Engineer: The target is an extensin-like C-terminal domain-containing protein from Sphingomonadales, possibly just one domain of it: MGNAVDVAAFVLADGRKISVLGDWTGGTAEEREFLRTVHRSACRRFTTVLGPDYNSAHANHFHFDMGGKSFCR

The starting binder is a nanobody, numbered sequentially along its chain: QVQLVESGGGLVQAGGSLRLSCAASGRTDDDDAFAWFRQAPGKEREFVAAVVGSTFTDYADSVKGRFTISRDNAKNTVFLQMNSLKPEDTAVYYCAAGFLVFVLSDEGEYDYWGQGTQVTVSS

Co-folded model of the target and the binder:
């Protein structure tokens, strides 16, 4: 099962972070939209994408993999 | 499977403006990340700006307030508007694209690259 990635945060040019835990709901409008954009992009590239709206276990990260059934939450 | 072609480079005097274009062809996605990097002679390639999707942008400190990255999804084209140009902006400018970019300023995270366009800013 070497096809999975868990991602907790994204890094801007100055080193600031956009975190799934902090910014999925608590971020600025731009940060929230960034995280939704990444989620949509991942759903077009990976078989399975799970994020904070899937369940509480994913409140702090996205999960991406290529091995499961097609699923984008 | 993405091809990127930059255009719009040239010679300009300090204080002037240029607009670079990056035409993307092949399989692209409205939610992909696009970036501009630049490389001056004898220096390492450095991050300039990124757009993720169509609205989220990030800039190197050295260009904030002077450069604007934008994307026209209908034309599959990314732009870099460069204003108030300085001699230190002289470089080859490269367009890059990636679908899953965690560190926006890290060139190693971008999958596709153009051939570059020369920008020369004279004093």
């Amino acid at each position: 099962m070497g096809n999975a990635v868990d991602v907790a945060a994204f890094v801007l040019a100055d080193g600031r972070k956009i975190s799934v835990l902090g910014d999925w709901t608590g971020g600025t409008a731009e940060e929230r939209e960034f995280l939704r954009t990444v989620h949509r992009s991942a759903c077009r590239r990976f078989t399975t994408v799970l994020g904070p709206d899937y369940n509480s276990a994913h409140a702090n990260h996205f999960h991406f993999d290529m091995g499961g059934k097609s699923f984008c939450r | 499977q993405v091809q990127l072609v930059e255009s719009g480079g040239g010679l300009v005097q300090a204080g002037g403006s240029l607009r670079l274009s990056c035409a993307a062809s092949g399989r692209t996605d409205d939610d992909d990340a696009f970036a501009w990097f630049r490389q001056a002679p004898g220096k390492e390639r450095e991050f300039v700006a990124a757009v993720v999707g169509s609205t989220f942008t990030d800039y190197a400190d050295s260009v904030k307030g002077r450069f604007t990255i934008s994307r026209d999804n209908a034309k599959n084209t990314v732009f870099l508007q460069m204003n108030s140009l300085k001699p230190e902006d002289t470089a080859v400018y490269y367009c890059a694209a990636g679908f899953l970019v965690f560190v926006l300023s890290d060139e190693g995270e971008y999958d596709y690259w153009g051939q570059g366009t020369q920008v020369t800013v004279s004093s």

What is the site like?

Analyst: It combines a helical face, including the target's F34, T37 and basic R40, R44 and R45, with hydrophobic strand residues such as F10, L12 and I18 and a loop at A13 and D14. All structures and outcomes here are computed, with no experiment behind them.

Engineer: Is F56L, in CDR2, better, worse or a tie?

Analyst: Worse, by prediction. The binder's F56 rests against the target's L12, I18, E30 and F34, and with leucine no reliable pose emerges. That patch probably needs the broad aromatic ring.

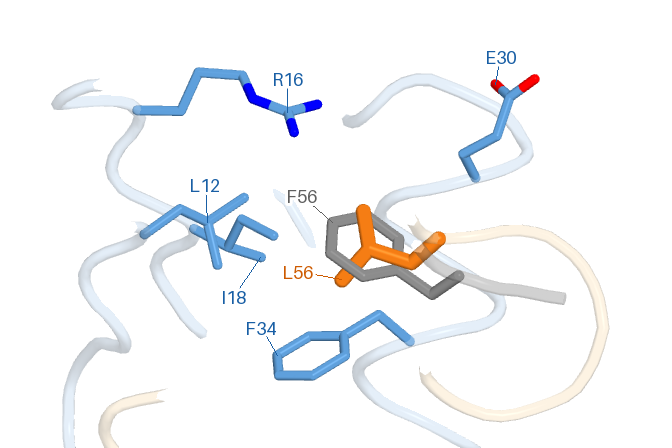
F56L near the target's L12, I18, E30 and F34, with the old side chain gray, the new one orange and target residues blue. In every panel, a dashed line is a polar contact in that particular model; the description keeps to bonds found in a majority of the models.

Engineer: Is D30S, in CDR1, likely to reinforce the interaction?

Analyst: No, it is predicted to leave it as is. Neither aspartate nor serine keeps a steady contact with the target, so the incumbent, our best design so far, stays.

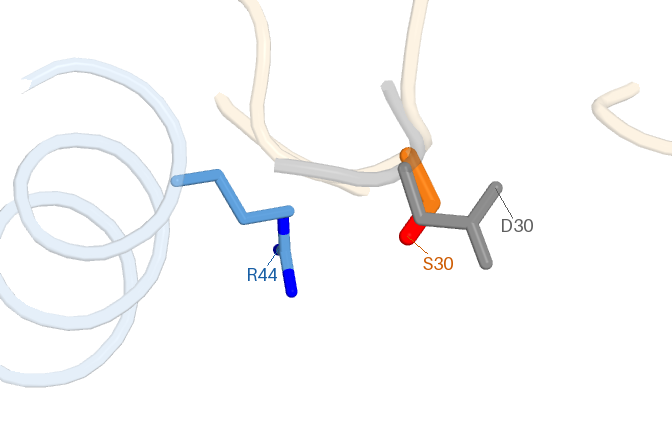
D30S with the target's R44.

Engineer: What happens to binding with F56L+L100I?

Analyst: Predicted binding decreases. The binder's L100, in CDR3, lies against the target's F46 and F64, but this mutant has no dependable pose. F56L already hurts alone, so we learn little about isoleucine.

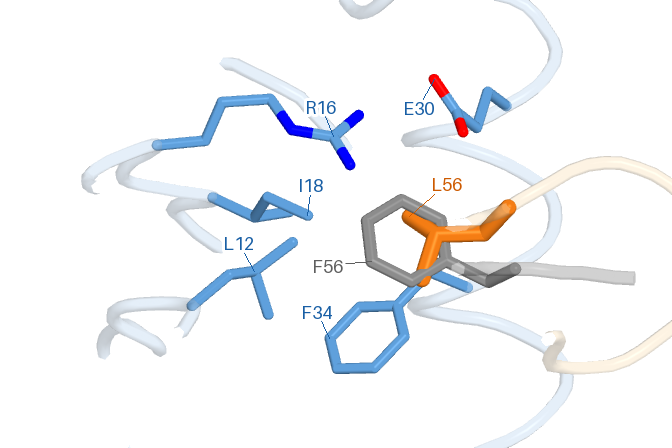
F56L near the target's L12, I18, E30 and F34.

Engineer: Should D31Y+D58S be avoided?

Analyst: Yes, modelled binding drops, and the pose becomes uncertain. The binder's D31 forms salt bridges with the target's R40 and R44, while its D58 hydrogen-bonds to the backbone of the target's A13. Either loss could be responsible.

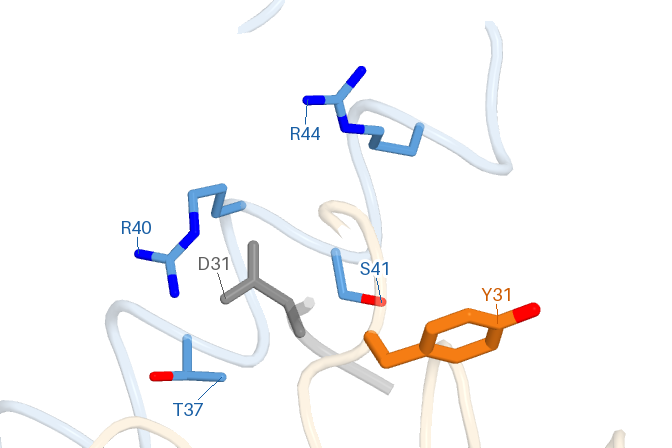
D31Y with the target's T37, R40, S41 and R44.

Engineer: Where does D30L+V103S land relative to the incumbent?

Analyst: Below it in the predictions, with no trustworthy pose. Serine may give up the hydrophobic contact between CDR3's V103 and the target's V11, or leucine may sit badly in the acidic CDR1. The pair doesn't separate them.

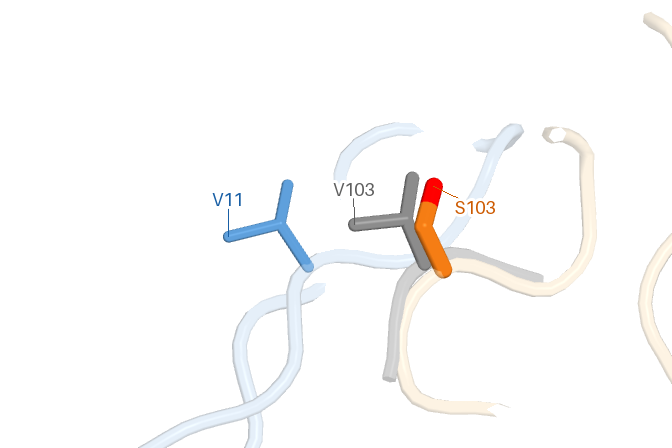
V103S beside the target's V11.

Engineer: Does T55I+L100I help, hurt or come out neutral?

Analyst: Neutral, as computed. The binder's T55 only grazes the target's E33, whereas I55 leans on E30 and E33. I100 keeps the target's F46 and F64 and adds A42. The extra contacts bring no net gain, and neither mutation is kept.

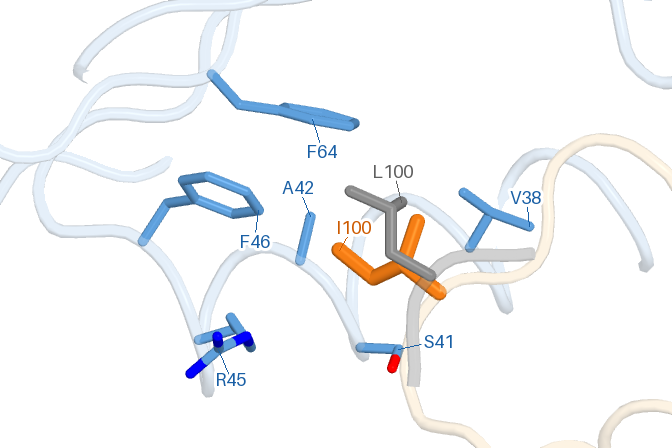
L100I among the target's A42, F46 and F64.

Engineer: How would you tag F102L, in CDR3?

Analyst: Better, by prediction, and it becomes the incumbent. Like phenylalanine, leucine touches the target's V7 and F10 and keeps the backbone hydrogen bond with V11. The binder's F99 loses its bond to the target's S41. The smaller side chain may fit more easily, but the contacts don't explain the gain.

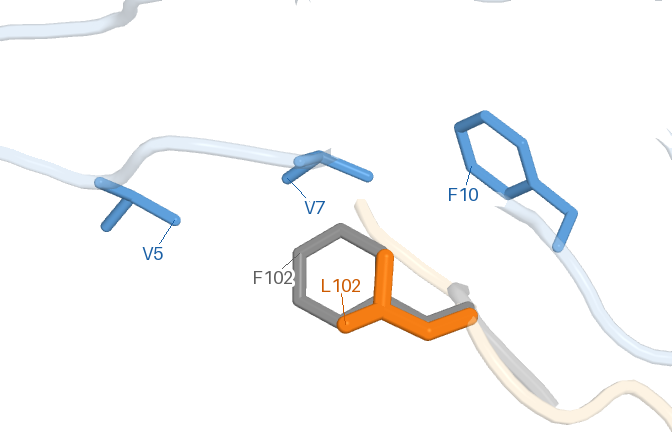
F102L with the target's V5, V7 and F10.

Engineer: Is D31F+Y59I likely to strengthen the interaction?

Analyst: No, it is predicted to undermine it. F31 has no steady contact where aspartate paired with the target's R40 and R44. The pose shifts, and the binder's D29 also loses R44. Position 59, in CDR2, stays marginal, so I suspect the lost charge, though it isn't isolated.

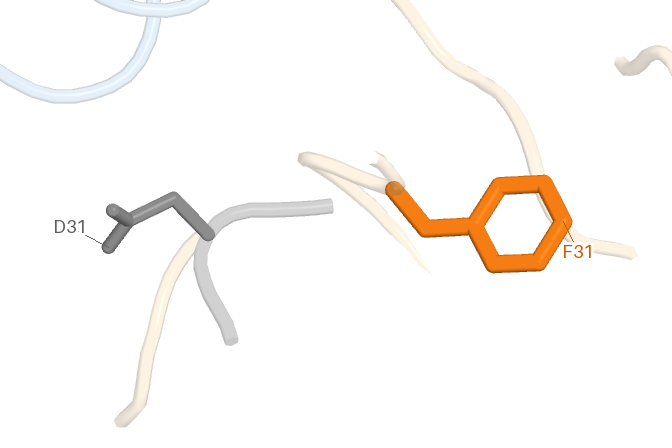
D31F, with the old binder laid onto the new pose and no target residue close enough to draw.

Engineer: What does F56W do to binding?

Analyst: Predicted binding decreases. Tryptophan keeps phenylalanine's partners and also reaches the target's E31. Since leucine loses too, the patch seems to suit phenylalanine's size and shape.

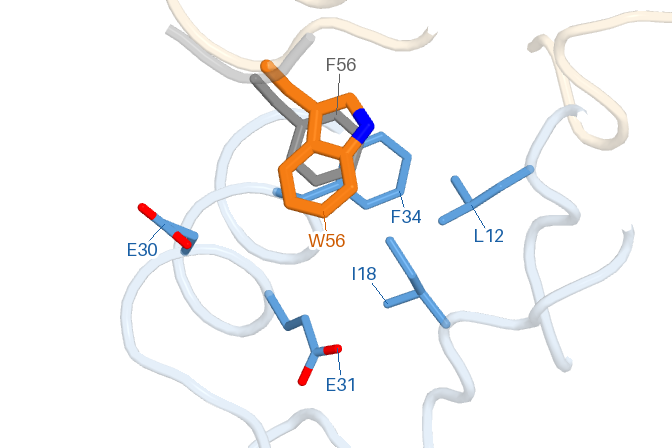
F56W among the target's L12, I18, E30, E31 and F34.

Engineer: Should I avoid V101R, in CDR3?

Analyst: Yes, computed binding drops. Both side chains merely brush the target's F10. The binder's K64 gains a salt bridge with the target's D14, but L100 loses the target's F46, so arginine may unsettle the loop.

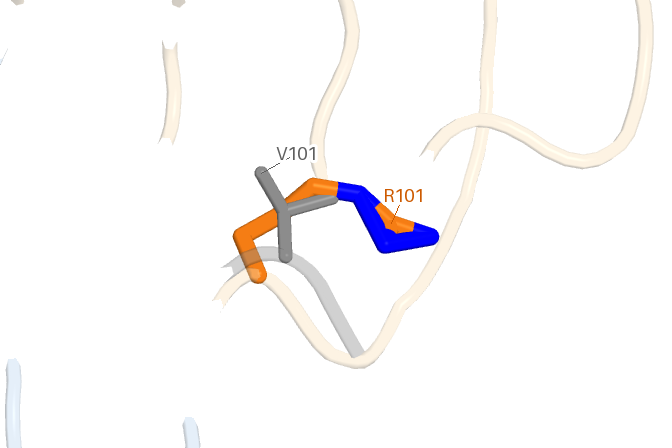
V101R, with no target residue close enough to draw.

Engineer: Where does G53S, in CDR2, land?

Analyst: Far below the incumbent in the predictions. Glycine just skims the target's T37, and serine leaves no credible pose. There may be no room for a side chain, or the loop may need glycine's backbone freedom.

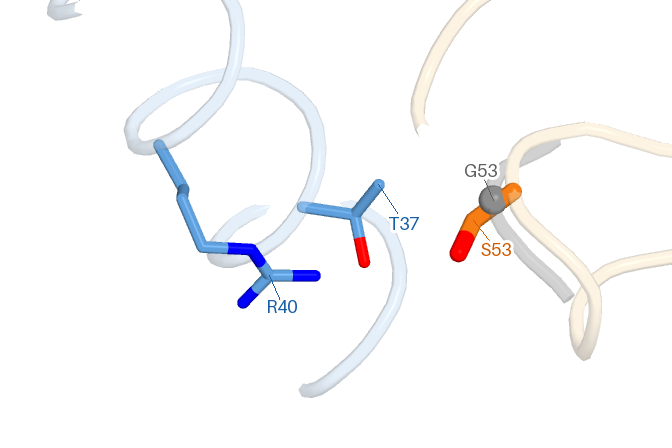
G53S near the target's T37 and R40.

Engineer: How do you rate D31Y+F56I?

Analyst: It is predicted to hurt badly, with no settled pose. It removes both the acid facing the target's R40 and R44 and the ring against L12, I18 and F34. Both losses plausibly contribute.

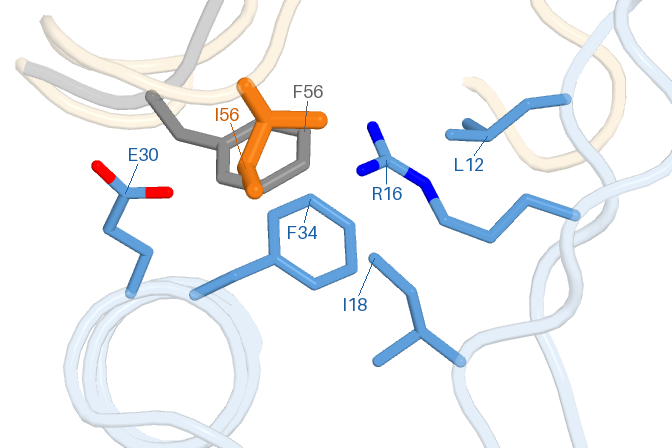
F56I near the target's L12, I18, E30 and F34.

Engineer: Is D31I+D58T better, worse or a tie?

Analyst: Far worse, as modelled, and the placement is unreliable. Isoleucine cannot form salt bridges with the target's arginines, and threonine may not reproduce aspartate's bond to the A13 backbone. Their shares are unknown.

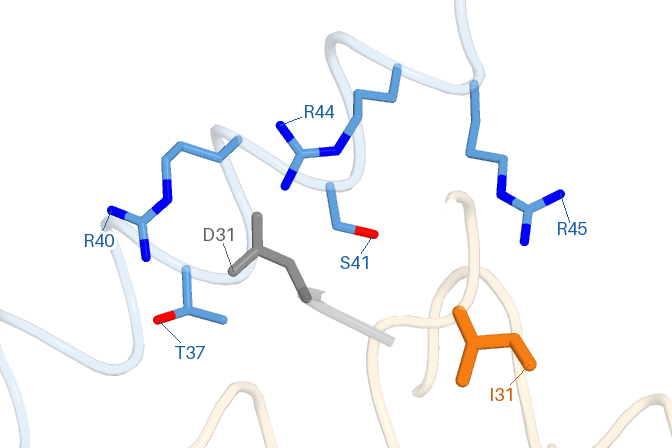
D31I, laid onto the earlier design's pose, near the target's T37, R40, S41, R44 and R45.

Engineer: Is F99I+L104H, both in CDR3, likely to reinforce the interaction?

Analyst: Yes, the predicted gain is large, and this becomes the incumbent, with F102L retained. F99 lay against the target's R45, while I99 touches R44 too and makes a backbone hydrogen bond with S41. H104 gives up leucine's backbone bond with the target's V11 and only brushes L12 and F34.

The pose shifts. The binder's D32 now pairs with the target's R44, D31 keeps R40 but loses R44, and T57 makes a backbone bond with R16. This reseating may explain the gain, but neither mutation can be credited alone.

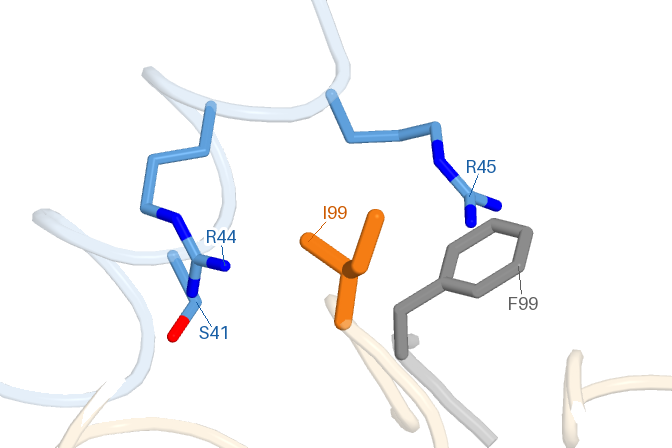
F99I with the target's S41, R44 and R45.

Engineer: What happens to binding with D31R+T57S?

Analyst: Predicted binding falls sharply. S57 retains the backbone bond with the target's R16, but R31 puts a positive charge beside the target's R40, where there was a salt bridge. Repulsion is the likelier cause.

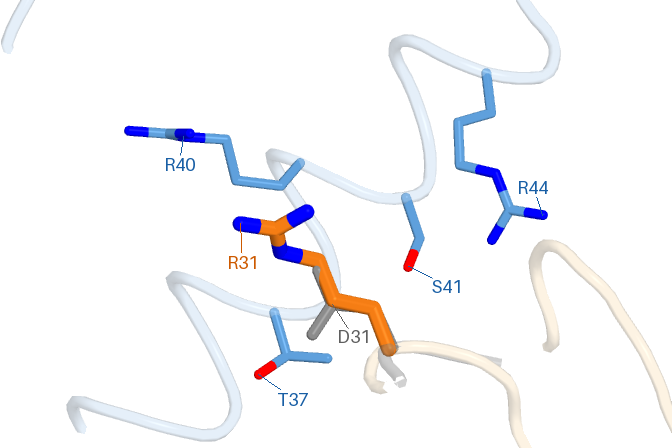
D31R with the target's T37, R40, S41 and R44.

Engineer: Should D31Q be avoided?

Analyst: Yes, expected binding drops steeply. Glutamine loses aspartate's hold on the target's T37, R40 and S41 and only grazes R44. The binder's D29 and D32 lose their R44 salt bridges too. This lone mutation suggests that D31 anchors CDR1, and that polarity without the charge isn't enough.

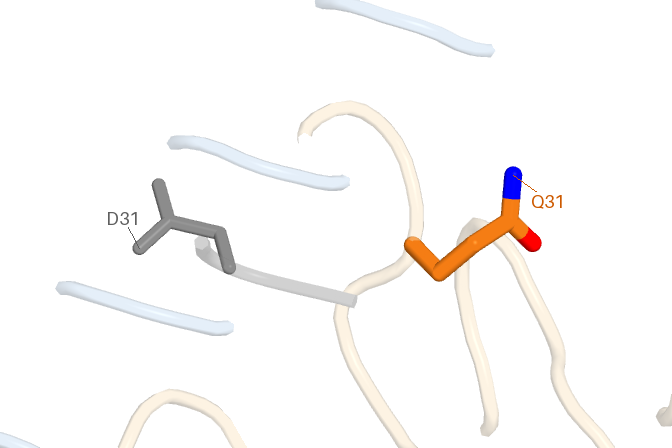
D31Q, with the old binder laid onto the new pose and no target residue close enough to draw.

Engineer: Where does T57D+D58A land?

Analyst: Far below the incumbent, by prediction, without a convincing pose. The binder's T57 has its backbone bond with the target's R16, and D58 hydrogen-bonds to the backbone of A13 and D14. Alanine's side chain cannot do that, and an acid one position earlier apparently doesn't compensate.

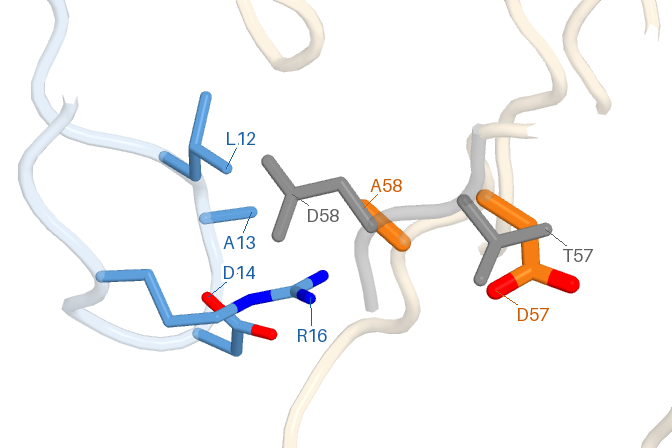
T57D+D58A near the target's L12, A13, D14 and R16.

Engineer: Does Y59R+D111S help or hurt?

Analyst: It is predicted to be neutral. R59 loses tyrosine's backbone bond with the target's D14, and the binder's K64 loses its salt bridge there. S111, in CDR3, gives up the salt bridge with the target's R45. Those links may be dispensable, or offset by H104 settling against the target's F34. The incumbent stays.

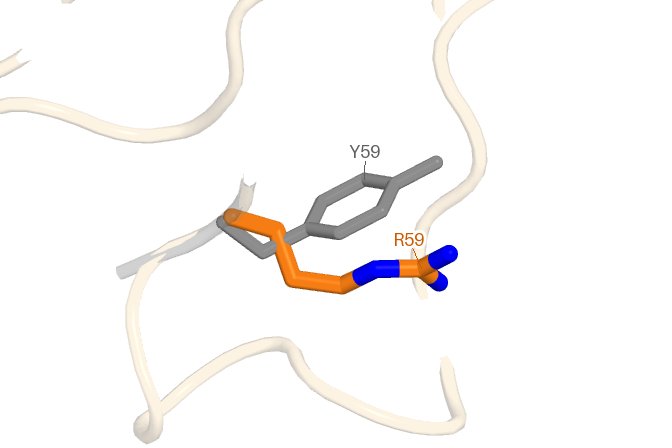
Y59R, with no target residue close enough to draw.

Engineer: Which design is best overall?

Analyst: The one carrying F99I+F102L+L104H, whose interface is confidently modelled and predicted to be far better than the start: QVQLVESGGGLVQAGGSLRLSCAASGRTDDDDAFAWFRQAPGKEREFVAAVVGSTFTDYADSVKGRFTISRDNAKNTVFLQMNSLKPEDTAVYYCAAGILVLVHSDEGEYDYWGQGTQVTVSS

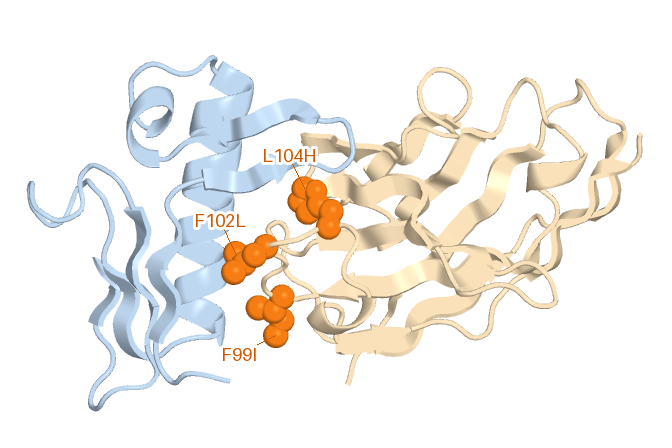
The final complex, with the target pale blue, the binder pale orange and side chains that differ from the start as orange spheres.

Engineer: So what does this target want from a binder?

Analyst: The predictions favor an acidic CDR1, with D31 facing the target's R40, and D29 and D32 facing R44. In CDR2 they favor glycine at 53 and phenylalanine at 56, against the target's L12, I18 and F34. Aspartate at 58 looks useful for binding the loop backbone, though it only changes in pairs.

In CDR3 they favor aliphatic side chains: L100 against the target's F46 and F64, L102 against F10, and I99 along the arginines, taken together with H104. Avoid removing or reversing the charge at 31, resizing 56, adding a side chain at 53 or putting arginine at 101. Extra contacts alone don't promise better predicted binding.